Mutations in a nanobody against a peptidase S24/S26A/S26B/S26C domain-containing protein

The target was a peptidase S24/S26A/S26B/S26C domain-containing protein from Pseudomonadota, possibly one domain of it.

Target sequence: MSGGGCSELEPYALQVKGDSMSPEFWDGCIIIIDPGAQAVNGAYVVIDYDGDTIFRQFIVEGERRYLKALNEEYPVTELTGSFNVRGIVVQRAGRRRSQHKHCV

Starting nanobody, numbered sequentially along the chain: QVQLQESGGGLVQPGGSLRLSCAASGFPFRLYLMRWYRQAPGEEREFVAFISGSSSTINYADSVKGRFTISRDNGKNTLYLQMNSLKPEDTAVYFCVAAVGEDKYSWGQGTQVTVSS

Here is the predicted structure of the unmutated complex.
Amino acid sequence: MSGGGCSELEPYALQVKGDSMSPEFWDGCIIIIDPGAQAVNGAYVVIDYDGDTIFRQFIVEGERRYLKALNEEYPVTELTGSFNVRGIVVQRAGRRRSQHKHCV
Amino acid sequence: QVQLQESGGGLVQPGGSLRLSCAASGFPFRLYLMRWYRQAPGEEREFVAFISGSSSTINYADSVKGRFTISRDNGKNTLYLQMNSLKPEDTAVYFCVAAVGEDKYSWGQGTQVTVSS
């Protein structure tokens, strides 16, 4: 059984592009991805789905799975086909610190 | 599978009020952006109102601001449109709409609102 769904087991950095995970993960901030961690309900994931690599919150409802943006102007997407979770976010780095729970 | 059923339309006099309902099923309603659109005879569909899953973001078309109120009850999987101070130009079929992806929408069948003296 391969671990984490990725070939790499060490955490790595990615830069967030766009505002779909604003305000918590603003455009340009750096996130640290753990490719060995298992995605659970509520985790923030970098995921391959439907030909794209995107950053979303992973939501589990019964046997169904969804990708939700923290920016409430973005639509939710149901995962109905093949997908690959590249890993989960374990840290955010960058200019702004996260402290705004009321934004969600 | 997304299912949307509008109700509450009818015939009303100018200045009157109606409350539209949209019963939703087949998806976790609370996660989904919801909208009302309307279509008058011979015209294209027109945006009326938008509400986010948590109701934290709400927007209206300029033509209905101050007269219409969008709301949702996530416990009952129901979207509402309270329409006050109705005018003849509000006459249209009103549609409940769920955003099911980027530029992807699921539409209800619509409910007729007719404002006539």

Every structure and every effect on binding described here was predicted by computation, not measured.

Candidate 1. The first mutation was S54N, in the nanobody's CDR2, where the serine hydrogen-bonded to target E72 through both backbone and side chain. Predicted binding was essentially unchanged. N54 only rested against E72, and the neighboring S52 lost its own hydrogen bond to that glutamate, so these bonds seemed individually dispensable. The starting design remained the running best.

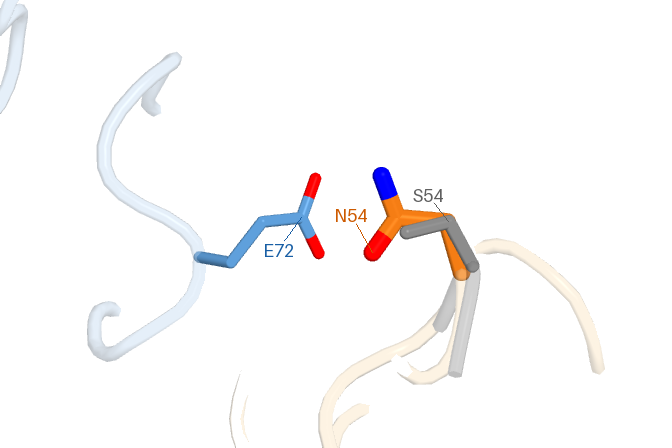
S54N beside target E72, with the old side chain in gray, the new one in orange and target residues in blue. Each close-up shows one of several predicted models, with close polar atoms joined by dashes; the discussion ignores those that don't recur across predictions.

Candidate 2. G26E+V100I changed two loops. In CDR1, the backbone of G26 hydrogen-bonded to target R64; in CDR3, V100 grazed target V76. The pair was predicted to strengthen binding and became the running best. E26 kept the backbone bond and I100 still only grazed V76, so the contacts did not explain the gain, and neither mutation could be credited alone.

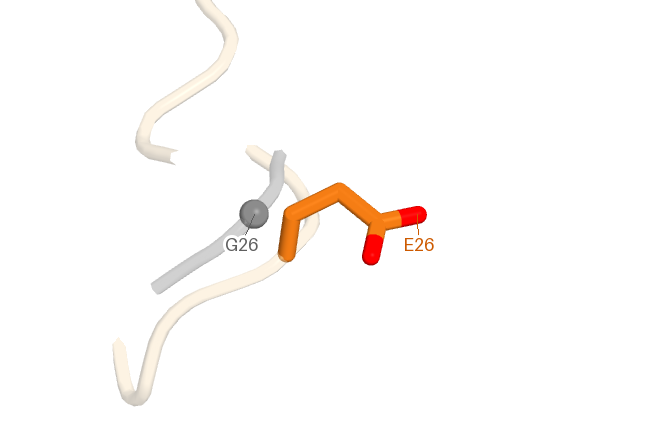
G26E, with no target residue near enough to be drawn.

Candidate 3. L31D replaced a CDR1 leucine that packed against target Y66, K68 and V76. Predicted binding was sharply reduced, and no reliable bound arrangement emerged. Aspartate is shorter and charged, and is costly to strip of water. Even with a lysine nearby, it was probably a poor partner for a surface offering an aromatic ring and aliphatic carbons.

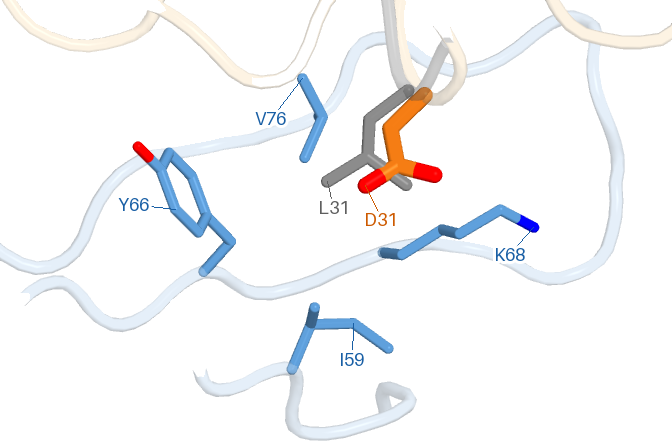
L31D superimposed on the earlier design's pose, with target I59, Y66, K68 and V76.

Candidate 4. F50L+S56G altered two CDR2 residues near target E72, which F50 brushed and S56 hydrogen-bonded. The combination was predicted to weaken binding greatly. Neither new residue held a steady contact, and in CDR1, L31 lost target Y66 and V76 while L33 lost target Y74. Removing a hydroxyl and an aromatic ring may have shifted the whole nanobody, though their separate effects were unknown.

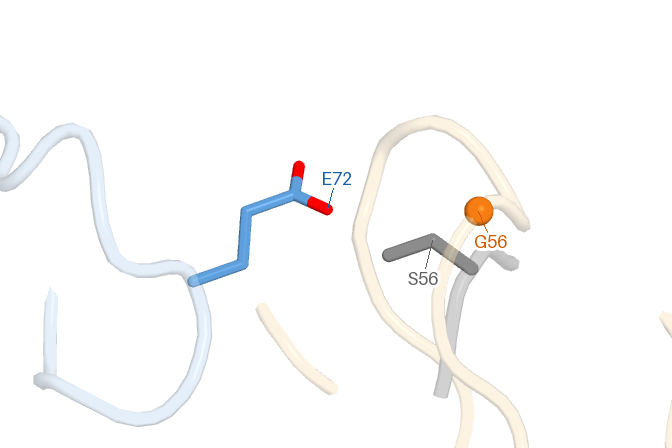
S56G near target E72.

Candidate 5. S52K+S56V replaced two CDR2 serines that both hydrogen-bonded to target E72, with S52 also packing against it. Predicted binding fell steeply. K52 lay against the glutamate without forming a salt bridge, and V56 had no lasting contact. The nanobody's G53 gained a backbone hydrogen bond to E72, but the same CDR1 contacts were lost as in candidate 4. Both candidates lacked the S56 hydroxyl, which suggested a role for it without isolating one.

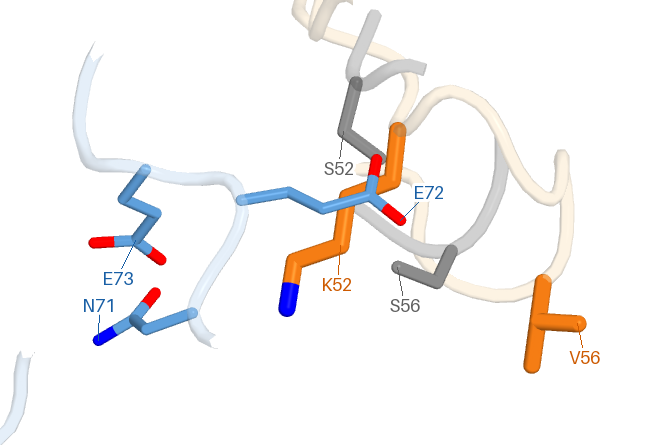
S52K+S56V with target N71, E72 and E73.

Candidate 6. L31I+S54N combined an isomer of the leucine lying on target Y66, K68 and V76 with the earlier mutation of a serine bonded to target E72. A large reduction in binding was predicted. I31 kept the same three partners, but N54 hardly reached E72. Elsewhere in the nanobody, S52 lost its hydrogen bond to E72, G53 gained one through its backbone, and L33 lost target Y74 and P75. Since S54N had been neutral in the starting design, suspicion fell on isoleucine's branch near the backbone, or on the combination.

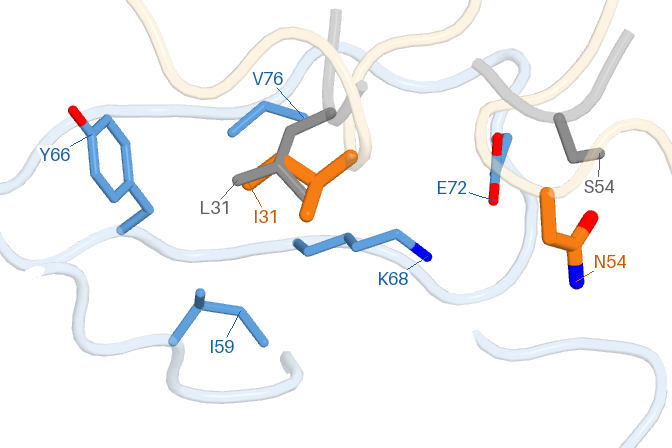
L31I+S54N with target I59, Y66, K68, E72 and V76.

Candidate 7. R30Y exchanged a CDR1 arginine that formed a salt bridge with target E61. Predicted binding was improved, and the mutation joined G26E+V100I in the running best. Y30 hydrogen-bonded to the same glutamate. An exposed salt bridge often contributes little because water competes for both charges, and tyrosine may have done better by keeping a polar link while supplying a rigid ring for packing.

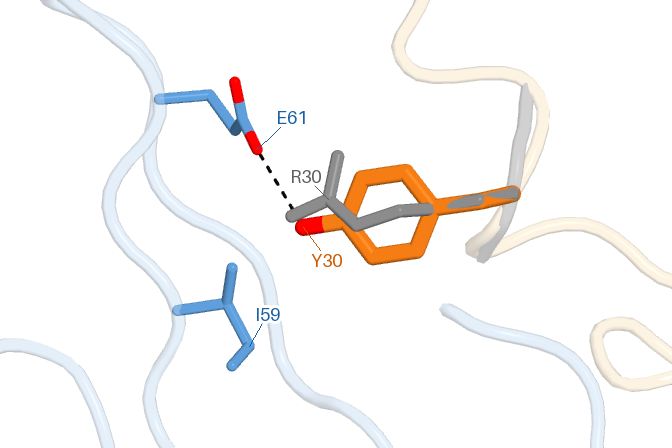
R30Y with target I59 and E61.

Candidate 8. G53S added a side chain to a CDR2 glycine that made only slight contact with target E72. The mutation left predicted binding about where it was and was not kept. S53 did hydrogen-bond to E72, but that glutamate already had three serine partners, and a fourth perhaps offered little more than the water it displaced.

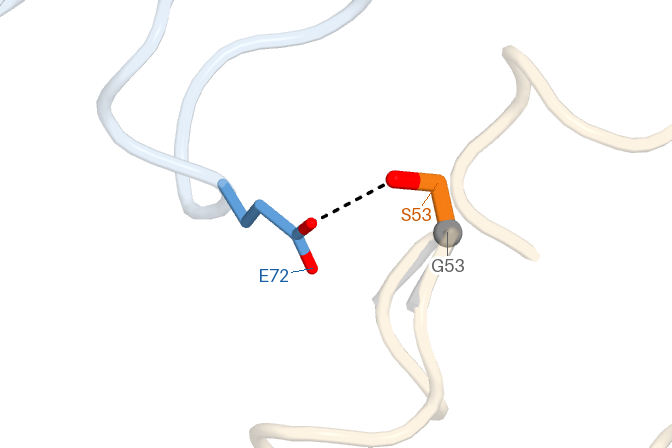
G53S beside target E72.

Candidate 9. E26G+L33D restored glycine at the position whose backbone bonded to target R64 and replaced the CDR1 leucine packed on target E73, Y74 and P75. Predicted binding was much reduced, and the complex could not be modelled with confidence. Glycine had been compatible with the starting interface, so L33D was the likelier cause, though it was not tested alone. It put a negative charge against a ring-rich patch next to two target glutamates.

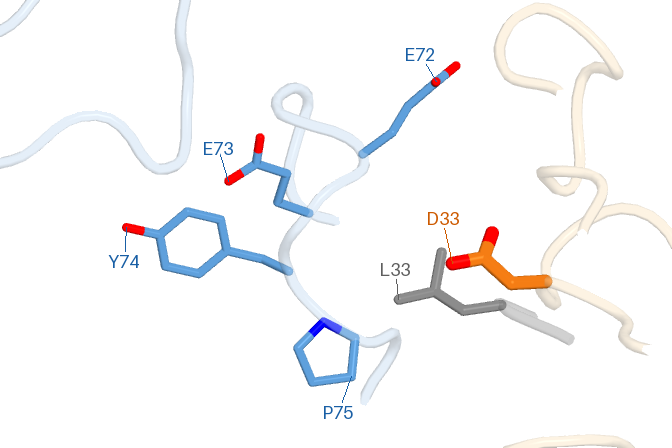
L33D with target E72, E73, Y74 and P75.

Candidate 10. E26W placed tryptophan at the CDR1 position that hydrogen-bonded through its backbone to target R64. This was predicted to weaken binding. W26 made no consistent contact with the target. Glycine and glutamate had both supported the backbone bond, so the bulky indole may have displaced this part of the loop without finding a surface of its own.

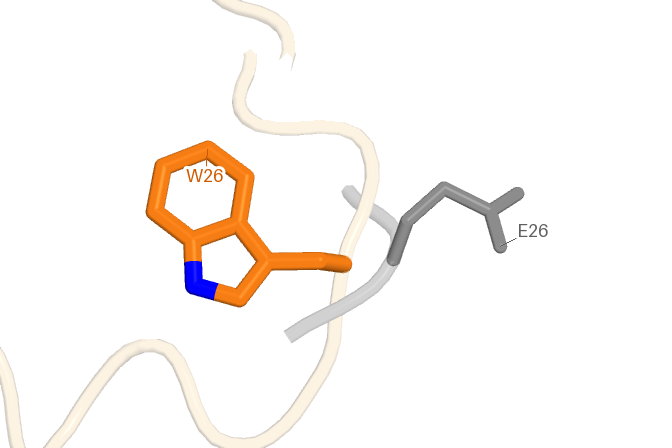
E26W, with no target residue within drawing range.

Candidate 11. Y32K replaced a CDR1 tyrosine that, in the running best, packed against target Y66 and V76. The predicted loss of binding was large, and no dependable pose was found. A flexible, charged lysine probably could not stand in for a flat ring on this largely nonpolar patch, and it may also have been repelled by nearby target K68.

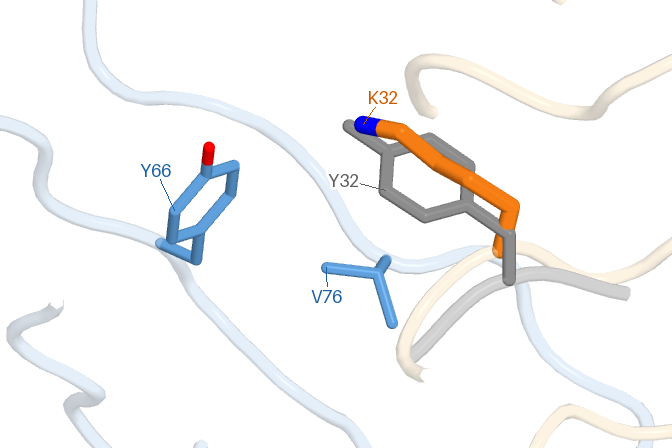
Y32K with target Y66 and V76.

Candidate 12. L33P put proline in place of the leucine resting on target E73, Y74 and P75. Predicted binding dropped substantially. P33 only skimmed target E72, Y74 and V76, and the nanobody's L31 lost V76, although F50 gained packing on E73. Proline has a short reach and constrains the backbone, and either property could have spoiled the fit.

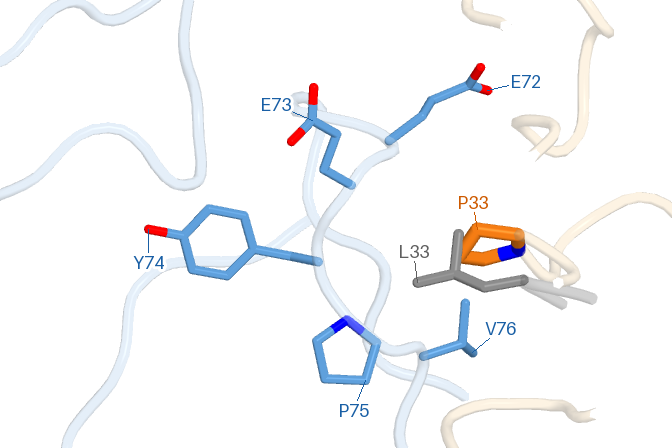
L33P with target E72, E73, Y74, P75 and V76.

Candidate 13. L33V+F50K shortened the side chain packed on target E73, Y74 and P75 and put a charge at the CDR2 position that brushed target E72. Together they were predicted to weaken binding severely. K50 formed a salt bridge with E73, but V33 was left with only a faint contact to E72. The new ion pair apparently did not make up for the lost packing, although removal of the F50 ring could also have contributed.

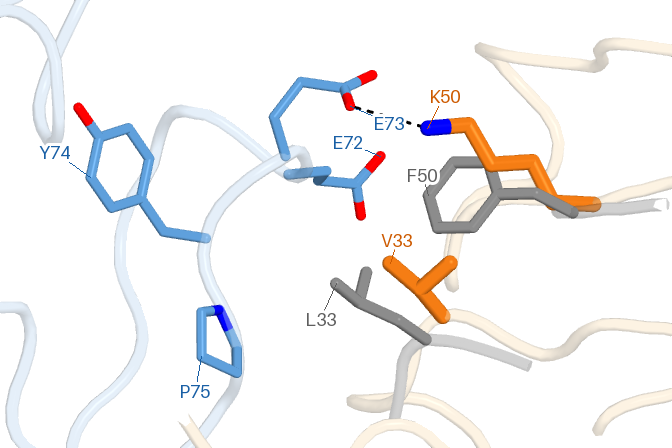
L33V+F50K with target E72, E73, Y74 and P75.

Candidate 14. L33I rearranged the branching of the same leucine, which lay against target E73, Y74 and P75. The mutation was predicted to strengthen binding and was carried into the running best. I33 retained all three partners, and T57 in CDR2 gained packing on E73. Isoleucine has leucine's volume and more reach than valine or proline, and its shape probably let the target loop settle more closely against the nanobody.

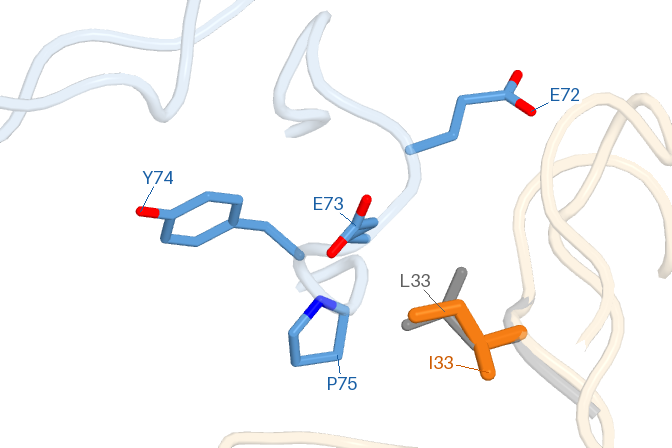
L33I with target E72, E73, Y74 and P75.

Candidate 15. F27D+L31I changed two CDR1 residues: F27 lightly touched target R64, and L31 by then packed on target I59 as well as Y66, K68 and V76. Predicted binding was greatly reduced, with no trustworthy pose. This was the second large loss involving L31I, again with a companion mutation. Phenylalanine at position 27 often supports the fold of CDR1, so aspartate there could also have been responsible.

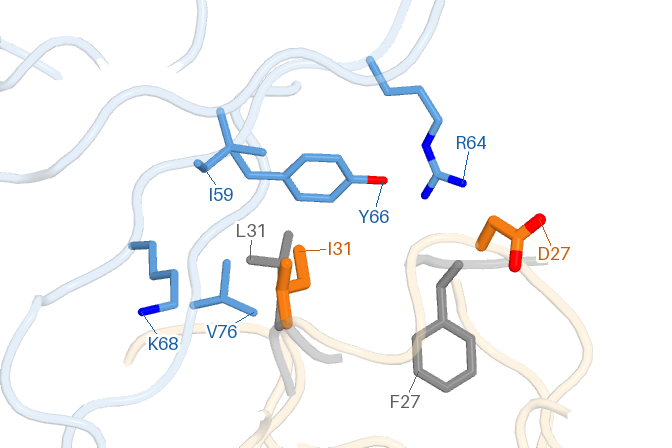
F27D+L31I with target I59, R64, Y66, K68 and V76.

Candidate 16. I33F enlarged the side chain in contact with target E73, Y74 and P75. The mutation was predicted to weaken binding markedly. F33 kept those partners and the nanobody's F50 gained packing on E73, but L31 lost target V76 and Y32 lost target Y66. The ring was probably too large, keeping its own contacts while prying its neighbors away.

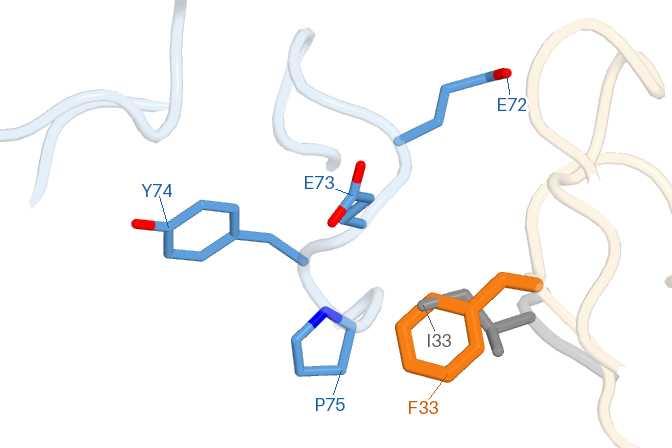
I33F with target E72, E73, Y74 and P75.

Candidate 17. F27M replaced the CDR1 phenylalanine that lay in marginal contact with target R64. Predicted binding showed no clear change, and the running best stood. M27 touched R64 just as lightly, while Y32 lost its packing on target Y66. Another sizeable nonpolar residue seemed sufficient here, consistent with a role in supporting the loop.

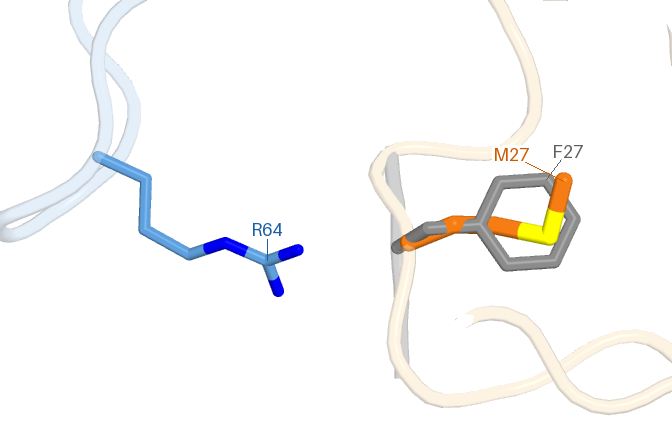
F27M near target R64.

The best design overall was candidate 14, carrying G26E+R30Y+L33I+V100I. Its predicted binding was greatly improved over the start, and its interface was modelled with confidence.

Final nanobody: QVQLQESGGGLVQPGGSLRLSCAASEFPFYLYIMRWYRQAPGEEREFVAFISGSSSTINYADSVKGRFTISRDNGKNTLYLQMNSLKPEDTAVYFCVAAIGEDKYSWGQGTQVTVSS

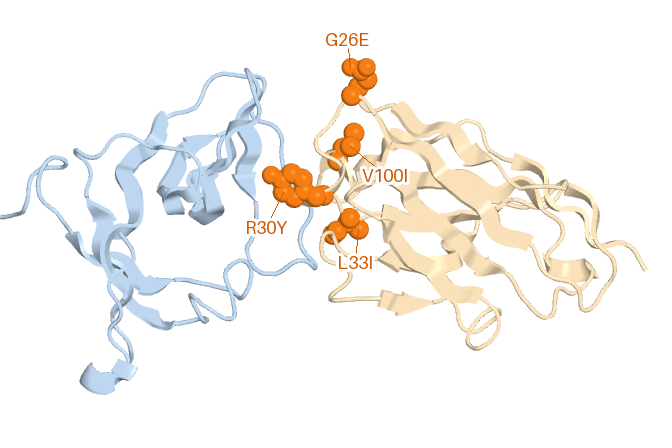
The whole final complex, with the target in pale blue, the nanobody in pale orange and the side chains that differ from the start as orange spheres.

The predictions favored closely fitted packing by CDR1. On the target's strands, I59, Y66 and K68, together with loop residue V76, were best served by leucine at nanobody position 31, with Y32 covering Y66 and V76 and P28 lying on E61 and Y66. Target E73, Y74 and P75 called for a medium-sized aliphatic residue at position 33, isoleucine ahead of leucine, with T57 adding contact to E73.

Among the polar contacts, the predictions favored tyrosine over arginine at position 30 opposite target E61, a preserved backbone bond from position 26 to target R64, and small hydroxyl side chains at 52 and 56 around target E72. Positions 53 and 54 each tolerated a change, and position 27 accepted methionine. E26 and I100 were supported only as a pair.

The predictions argued against charges at 31 to 33, proline or phenylalanine at 33 and tryptophan at 26. Isoleucine at 31, valine at 33, aspartate at 27 and replacements of F50, S52 or S56 were also disfavored, though only in combinations. An added hydrogen bond brought no predicted gain, and an added salt bridge did not rescue a design that had lost packing.